Q: What is the target, and what site does it offer?

A: It is the FKBP-type domain of mouse FKBP14, a peptidyl-prolyl cis-trans isomerase. The site is a pocket lined with aromatic residues and bordered by loops.

Q: The target sequence is: GDLMLVHYEGYLEKDGSLFHSTHKHNNGQPVWFTLGILEVLKGWDQGLKGMCVGEKRKLTVPPALGYGKEGKGKIPPESTLIFNIDLLEIR

The starting nanobody is: EVQLVESGGGLVQPGGSLRLSCAASGFTFSNYNMGWFRQAPGQEREFVALITSLFGVEDYSDSAKGRFTISRDNAKNTVYLQMNSLKPEDTGVYFCAARRPYRGRRLVVGYEYWGQGTQVTVSS

Predicted complex (target, then binder):
Amino acid sequence: GDLMLVHYEGYLEKDGSLFHSTHKHNNGQPVWFTLGILEVLKGWDQGLKGMCVGEKRKLTVPPALGYGKEGKGKIPPESTLIFNIDLLEIR
Amino acid sequence: EVQLVESGGGLVQPGGSLRLSCAASGFTFSNYNMGWFRQAPGQEREFVALITSLFGVEDYSDSAKGRFTISRDNAKNTVYLQMNSLKPEDTGVYFCAARRPYRGRRLVVGYEYWGQGTQVTVSS
């Protein structure tokens, strides 16, 4: 239920390619989201529990907790995703 | 001068399809979750669908699930609602709305900006 402010980078596990970085693709701006209400990927809702301000956490998100069999946009079907997440603020 | 402008409504037979569009301006579209609501005469405005800014996570009302698809194009500042297998019960004014992340994502009170609506009429 916490509102969180993060910087993150997302990669495809298959080939290590970057599909998004808040530093590079969001004008250097972090993003807000609410944890635990399926506003983000299931892998984020589960994997970011208990995260503290200032913590950096690496998540490996299997397809079942990500975009599944269909993929989305740049994310191919059945993709495992790697995220590096830096928690800046909790409200 | 925030604007949300819906289009694509009209009259359609039961079983038909419509695609609604909502063009946004006056705010940073890519930072907002976008939703569609509808209102039939004499009824309260009800949640139809939501797509988040982060990861494009989709949420649907029970009545929309399986028939409607929400999507967004951040490059065009536009959100869409593809409505298939339309029923007379889907008749109403459809509103585009924008919110920042917080609790109550299906609740009307959570949405900052609203469009004027586009009429959808499903009649034989």

Numbering is sequential along each chain, with no antibody scheme. What are the outcomes based on?

A: Both structures and binding outcomes are computed predictions, not measurements.

Q: The first design is T52Y+L54N+F55I, in the nanobody's CDR2. The starting sequence has no reliable pose, so its contacts are unknown. True or false: predicted binding strengthens.

A: False; it weakens, and the pose stays uncertain. No contacts explain why.

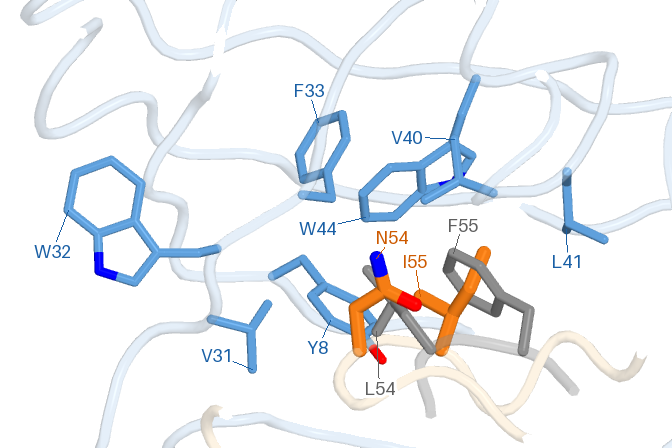
L54N and F55I, with old side chains gray and new ones orange, near target Tyr8, Phe33 and Trp44 in blue. The close-ups each come from a single predicted structure, whose polar contacts are dashed; the description keeps to bonds found in a majority of the models.

Q: Returning to the start, does Y102R+R103G in CDR3 bind less or more avidly?

A: About equally avidly, by prediction, and still without a settled pose. The parent sequence, meaning the best so far, stays unchanged.

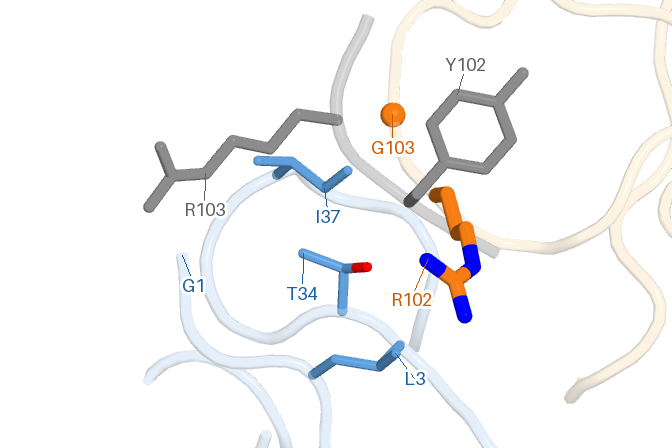
Y102R+R103G near target Gly1, Thr34 and Ile37.

Q: Does N33D+R103I, in CDR1 and CDR3, weaken binding?

A: Yes, it is predicted to. Both mutations make the binder's net charge more negative, but without a dependable pose the cause is unclear.

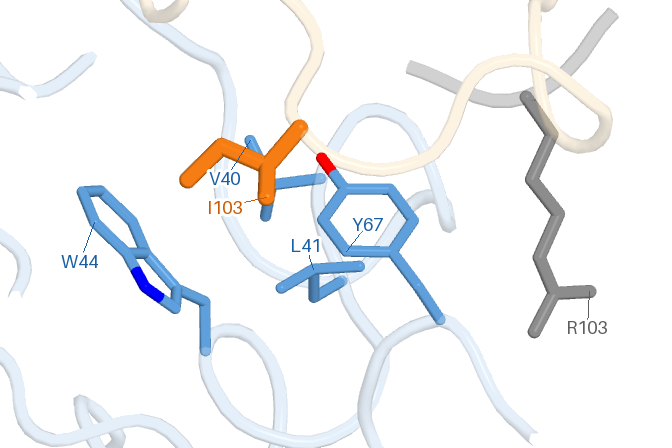
R103I near target Val40, Trp44 and Tyr67, with the old binder laid onto the new pose.

Q: True or false: E58W, replacing a CDR2 acid with a large aromatic, strengthens binding.

A: False; predicted binding gets weaker. The nanobody still has no clear placement from which to infer a reason.

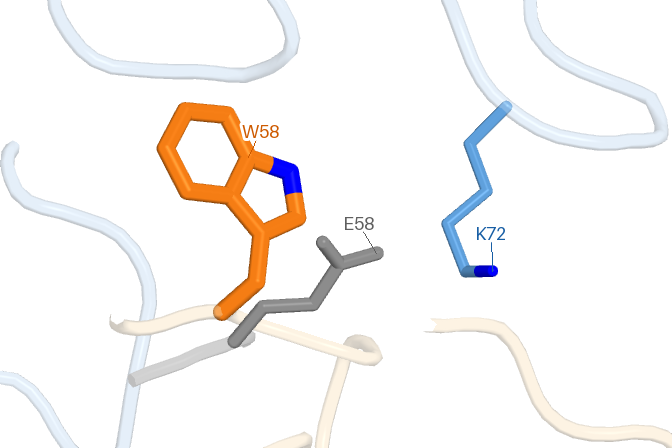
E58W near target Lys72.

Q: Does S30Q, lengthening a polar CDR1 side chain, bind less or more avidly?

A: More avidly, in the prediction, and a credible pose appears. Gln30 only grazes target Asn26, which hardly explains the gain. Binder Leu54 and Phe55 occupy the pocket. This becomes the parent sequence.

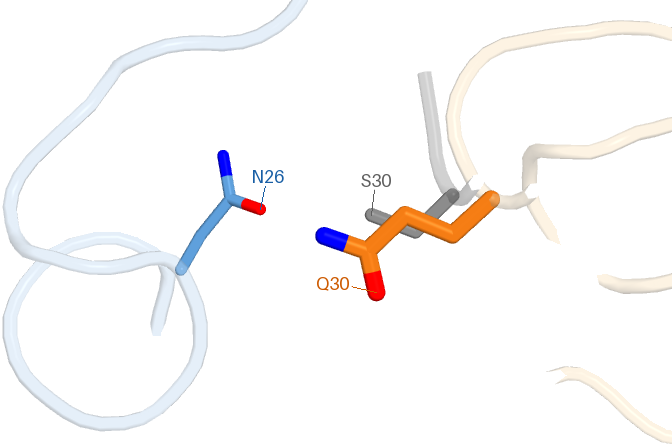
S30Q near target Asn26.

Q: Next is F55W+G56E+R105Y. Binder Phe55 rests against target Tyr8, Val40, Leu41, Trp44, Tyr67 and Phe83, and its backbone hydrogen-bonds to Tyr67. The backbone of binder Gly56 bonds to target Lys72, and CDR3's Arg105 to the backbone of target Leu38. Does this design weaken binding?

A: Yes, predicted binding drops sharply, and the pose becomes unreliable. Tryptophan may overfill the pocket, or glutamate strain the loop, but the effects cannot be separated.

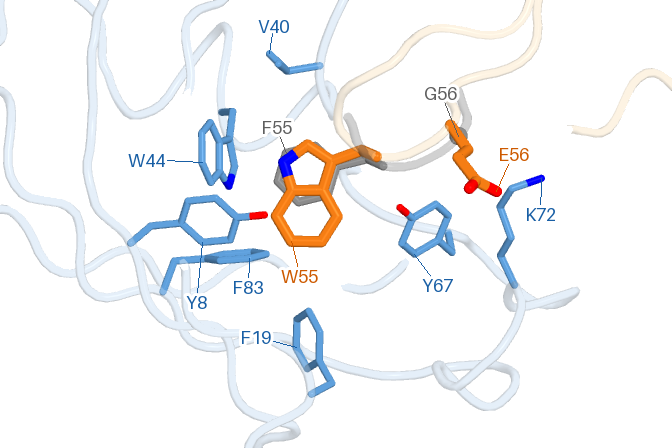
F55W and G56E near target Trp44, Tyr67 and Lys72.

Q: In L54M+P101T, binder Leu54 starts against target Tyr8, Val31, Phe33 and Val40, while CDR3's Pro101 skims target Trp32, Thr34 and Glu39. True or false: binding strengthens.

A: True, predicted binding improves greatly. Met54 keeps leucine's contacts and reaches target Trp44. Thr101 makes no lasting contact, but binder Tyr102 now lies against target Ile37 and Leu38, hydrogen-bonding to the latter's backbone. Binder Asn33 loses a hydrogen bond to target Glu39. Better pocket filling, a repositioned CDR3, or both may be responsible. Both mutations carry forward.

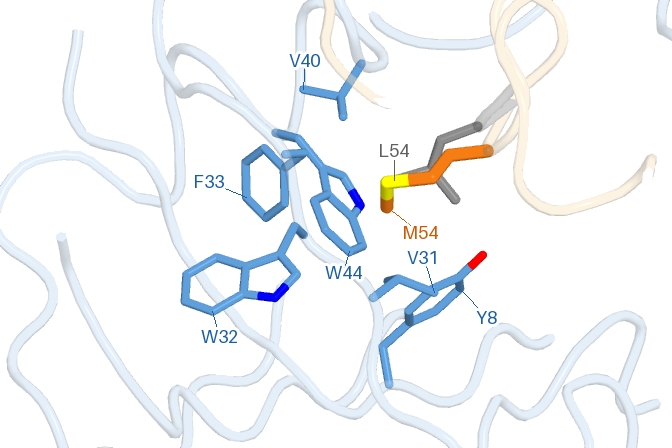
L54M near target Tyr8, Phe33 and Trp44.

Q: F55L+R103N changes the binder's pocket phenylalanine and an arginine hydrogen-bonded to the backbone of target Gly1. Does it bind less or more avidly?

A: Far less avidly, as modelled. Leu55 loses packing against target Tyr67 but keeps the backbone bond, Asn103 merely brushes target Ile37, and binder Val57 gains contact with target Leu41. These modest shifts do not clearly explain so large a loss.

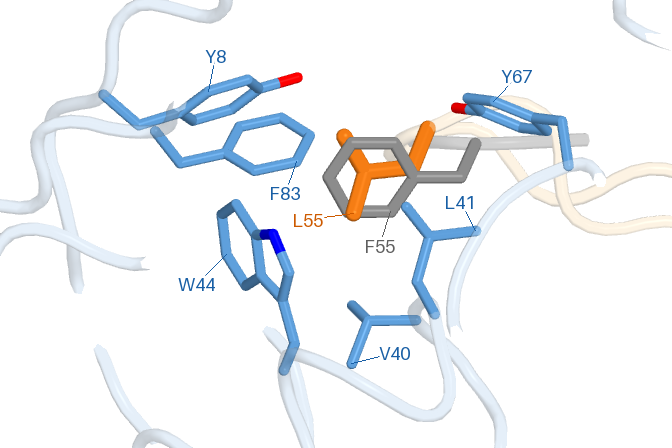
F55L near target Trp44, Tyr67 and Phe83.

Q: For N31P+Y102F, CDR1's Asn31 lightly touches target Asn26, and binder Tyr102 covers target Ile37, Leu38 and Glu39. Does the pair weaken binding?

A: Yes, severely, by prediction. Phe102 keeps the packing but lacks the hydroxyl for bonding to target Leu38, and Pro31 has no stable contact. Binder Gln30 also loses a hydrogen bond it makes to target Asn26 in the parent sequence, and binder Phe55 stops packing against target Tyr67. The missing hydroxyl and a proline-distorted CDR1 are both plausible causes.

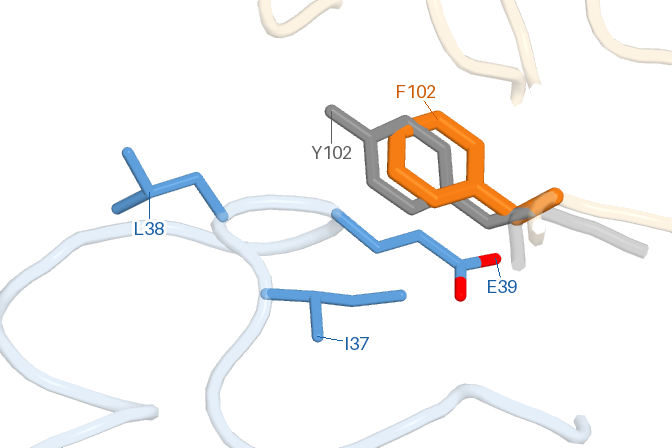
Y102F near target Ile37, Leu38 and Glu39.

Q: M54I+F55L+V109S changes both of the binder's pocket residues and a CDR3 valine with no regular target contact. True or false: it strengthens binding.

A: True, computed binding improves, making this the parent sequence. Ile54 retains methionine's partners and adds target Glu39. Leu55 again gives up packing with target Tyr67, binder Val57 gains target Leu41, and Ser109 stays out of contact. Binder Arg103 loses its bond to target Gly1, so that bond appears dispensable. Since F55L also occurs in a much weaker design, its value may depend on its neighbors, perhaps branched Ile54. No mutation earns the credit alone.

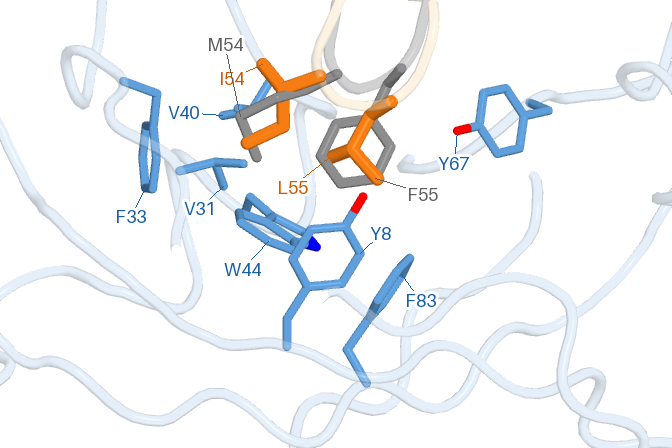
M54I and F55L near target Tyr8, Val40 and Trp44.

Q: L55G+G56D+Y102W replaces the binder's pocket leucine, the glycine bonded to target Lys72 and the tyrosine bonded to target Leu38. Is binding less or more avid?

A: Much less avid, in the prediction, with no trustworthy pose. Removing the leucine side chain probably leaves a hydrophobic cavity, though the other mutations may contribute.

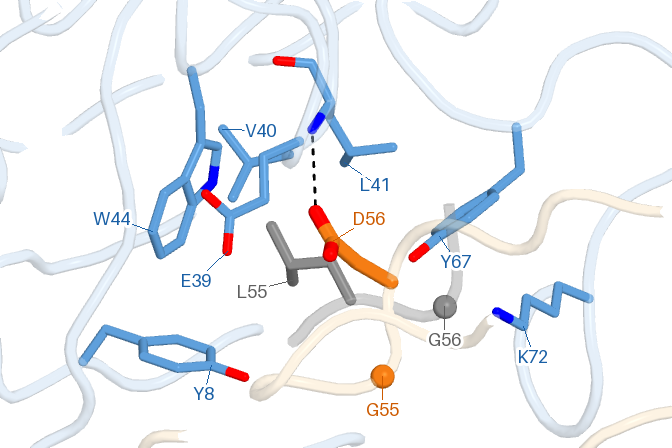
L55G and G56D near target Trp44, Tyr67 and Lys72.

Q: Does G56I alone, at that backbone bond to target Lys72, weaken binding?

A: Yes, the predicted loss is large. Ile56 leans on Lys72, but the hydrogen bond disappears. Glycine likely permits a backbone shape or close approach that a branched side chain prevents.

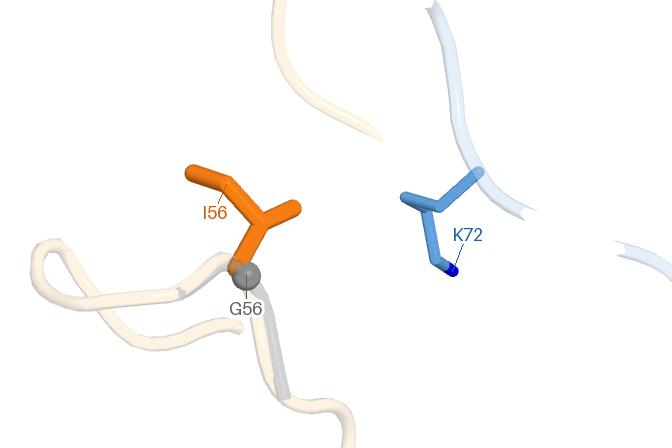
G56I near target Lys72.

Q: N31V+L55I alters the binder's light touch on target Asn26 and its leucine in the pocket. True or false: binding strengthens.

A: False; modelled binding gets far weaker, and the placement becomes uncertain. Isoleucine branches closer to the backbone than leucine and may fit poorly despite its equal size, although Val31 could share the blame.

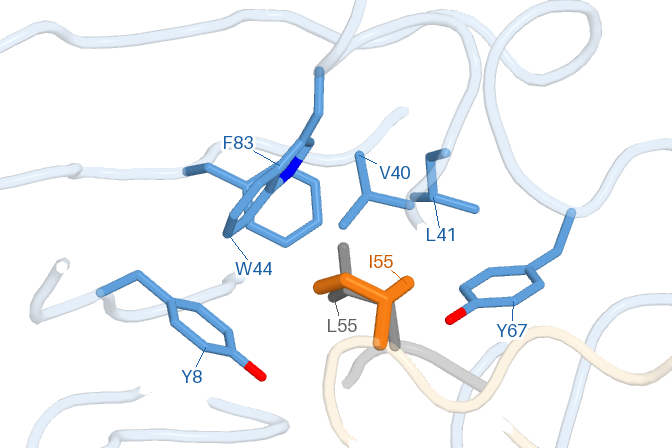
L55I near target Tyr8, Trp44 and Phe83.

Q: I54L+V57Y restores a pocket leucine and enlarges binder Val57, which sits against target Glu39, Val40 and Leu41. Does it bind less or more avidly?

A: Far less avidly, by prediction, without a dependable pose. Leu54 is compatible with the pocket in an earlier parent sequence, so crowding by Tyr57 seems the likelier cause.

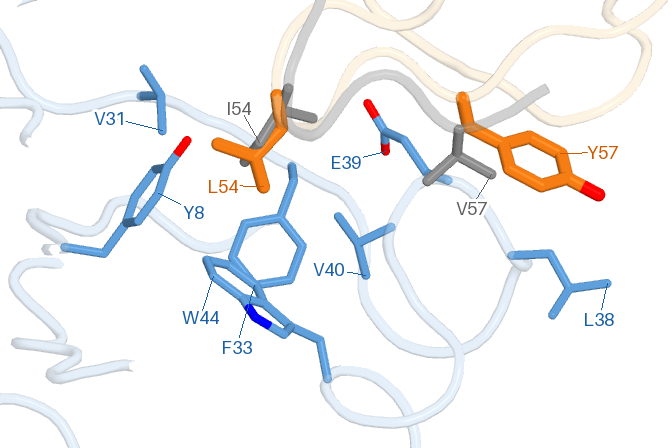
I54L+V57Y near target Phe33, Glu39 and Val40.

Q: Does I54R+L55T, replacing both binder side chains that meet target Tyr8 and Trp44, weaken binding?

A: Yes, it is expected to weaken greatly, and no clear pose remains. Burying a charge and a small polar group among hydrophobic residues is probably costly.

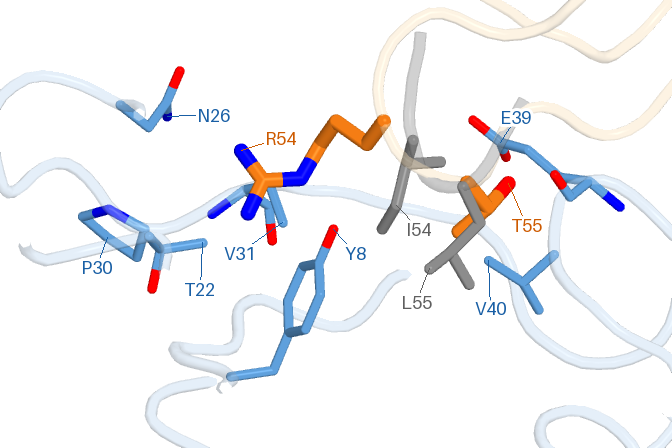
I54R+L55T near target Tyr8, Val31 and Glu39, with the variant laid onto the earlier design's pose.

Q: I54Y+L55F+R103K makes that same pair aromatic and swaps an arginine that just reaches target Gly1 and Thr34. True or false: binding strengthens.

A: False; predicted binding falls steeply. Tyr54 packs only against target Val31, Phe55 misses target Phe83, and Lys103 has no persistent contact. Binder Thr52 loses its hydrogen bond to the backbone of target Glu39, and binder Val57 leaves target Leu41. Earlier parent sequences accommodate Phe55, suggesting that Tyr54, or two rings together, is too bulky.

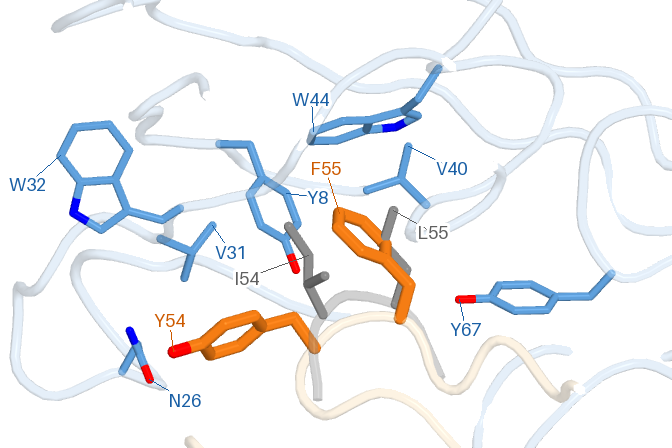
I54Y and L55F near target Tyr8, Val31 and Trp44.

Q: Q30H+Y102V+R103Y replaces the binder's hydrogen-bond partners for target Asn26 and Leu38, plus that peripheral arginine. Does it bind less or more avidly?

A: Much less avidly, as computed. His30 only grazes target Asn26. Val102 keeps target Ile37 and Glu39 but loses Leu38 entirely. Tyr103 brushes target Ile37, whose backbone gains a bond from binder Arg105. That apparently cannot offset the lost bonds and packing.

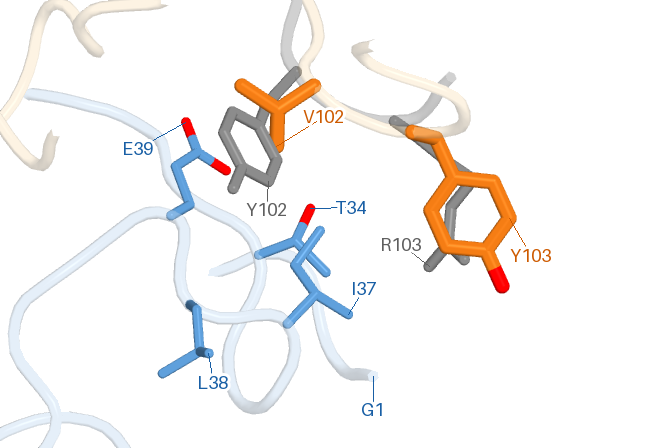
Y102V and R103Y near target Ile37, Leu38 and Glu39.

Q: Q30R+T52L+Y102L changes those two hydrogen-bond partners and binder Thr52, which touches target Glu39 and bonds to its backbone. Does it weaken binding?

A: Yes, by a wide predicted margin, leaving the pose unresolved. Neither leucine can replace a hydroxyl's hydrogen bond, which may explain the loss, though Arg30 could also matter.

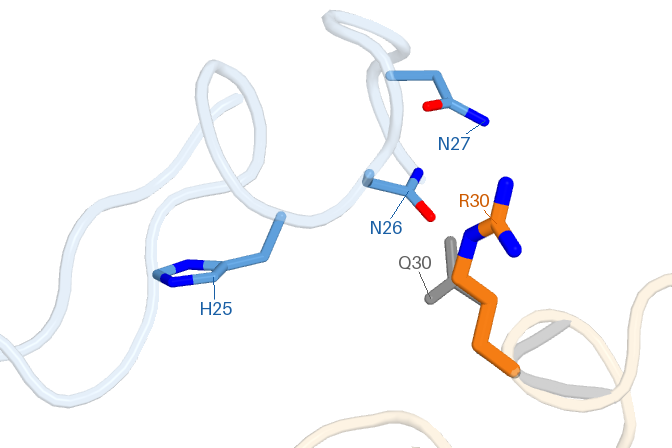
Q30R near target His25, Asn26 and Asn27, with the variant laid onto the earlier design's pose.

Q: Which design is best overall?

A: S30Q+L54I+F55L+P101T+V109S, predicted to bind far better than the start, with a confidently modelled interface. Its sequence is: EVQLVESGGGLVQPGGSLRLSCAASGFTFQNYNMGWFRQAPGQEREFVALITSILGVEDYSDSAKGRFTISRDNAKNTVYLQMNSLKPEDTGVYFCAARRTYRGRRLVSGYEYWGQGTQVTVSS

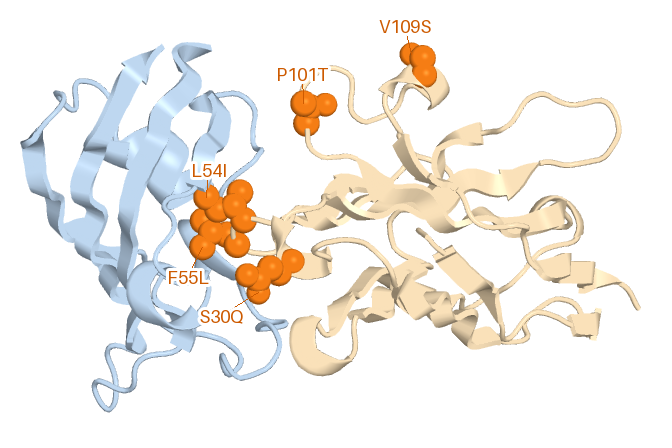
The final complex, with the target pale blue, the binder pale orange and side chains that differ from the start as orange spheres.

Q: What does this target want from a binder?

A: The predictions favor medium-sized hydrophobic side chains at binder positions 54 and 55, filling the pocket around target Tyr8, Val40 and Trp44. The best design pairs isoleucine with leucine, though methionine with phenylalanine also fits. Beside them, they favor Gly56 for its backbone bond to target Lys72, compact Val57, and Glu58 for a salt bridge to that same lysine.

At the rim, they favor hydrogen-bonding side chains: binder Gln30 for target Asn26, Thr52 for the backbone of target Glu39, and Tyr102, which both covers target Leu38 and bonds to its backbone.

They disfavor designs with polar or charged pocket residues, two aromatics there, added bulk at binder positions 56 or 57, or lost rim hydroxyls. Most of these lessons come from combined mutations, so the individual preferences remain inferences.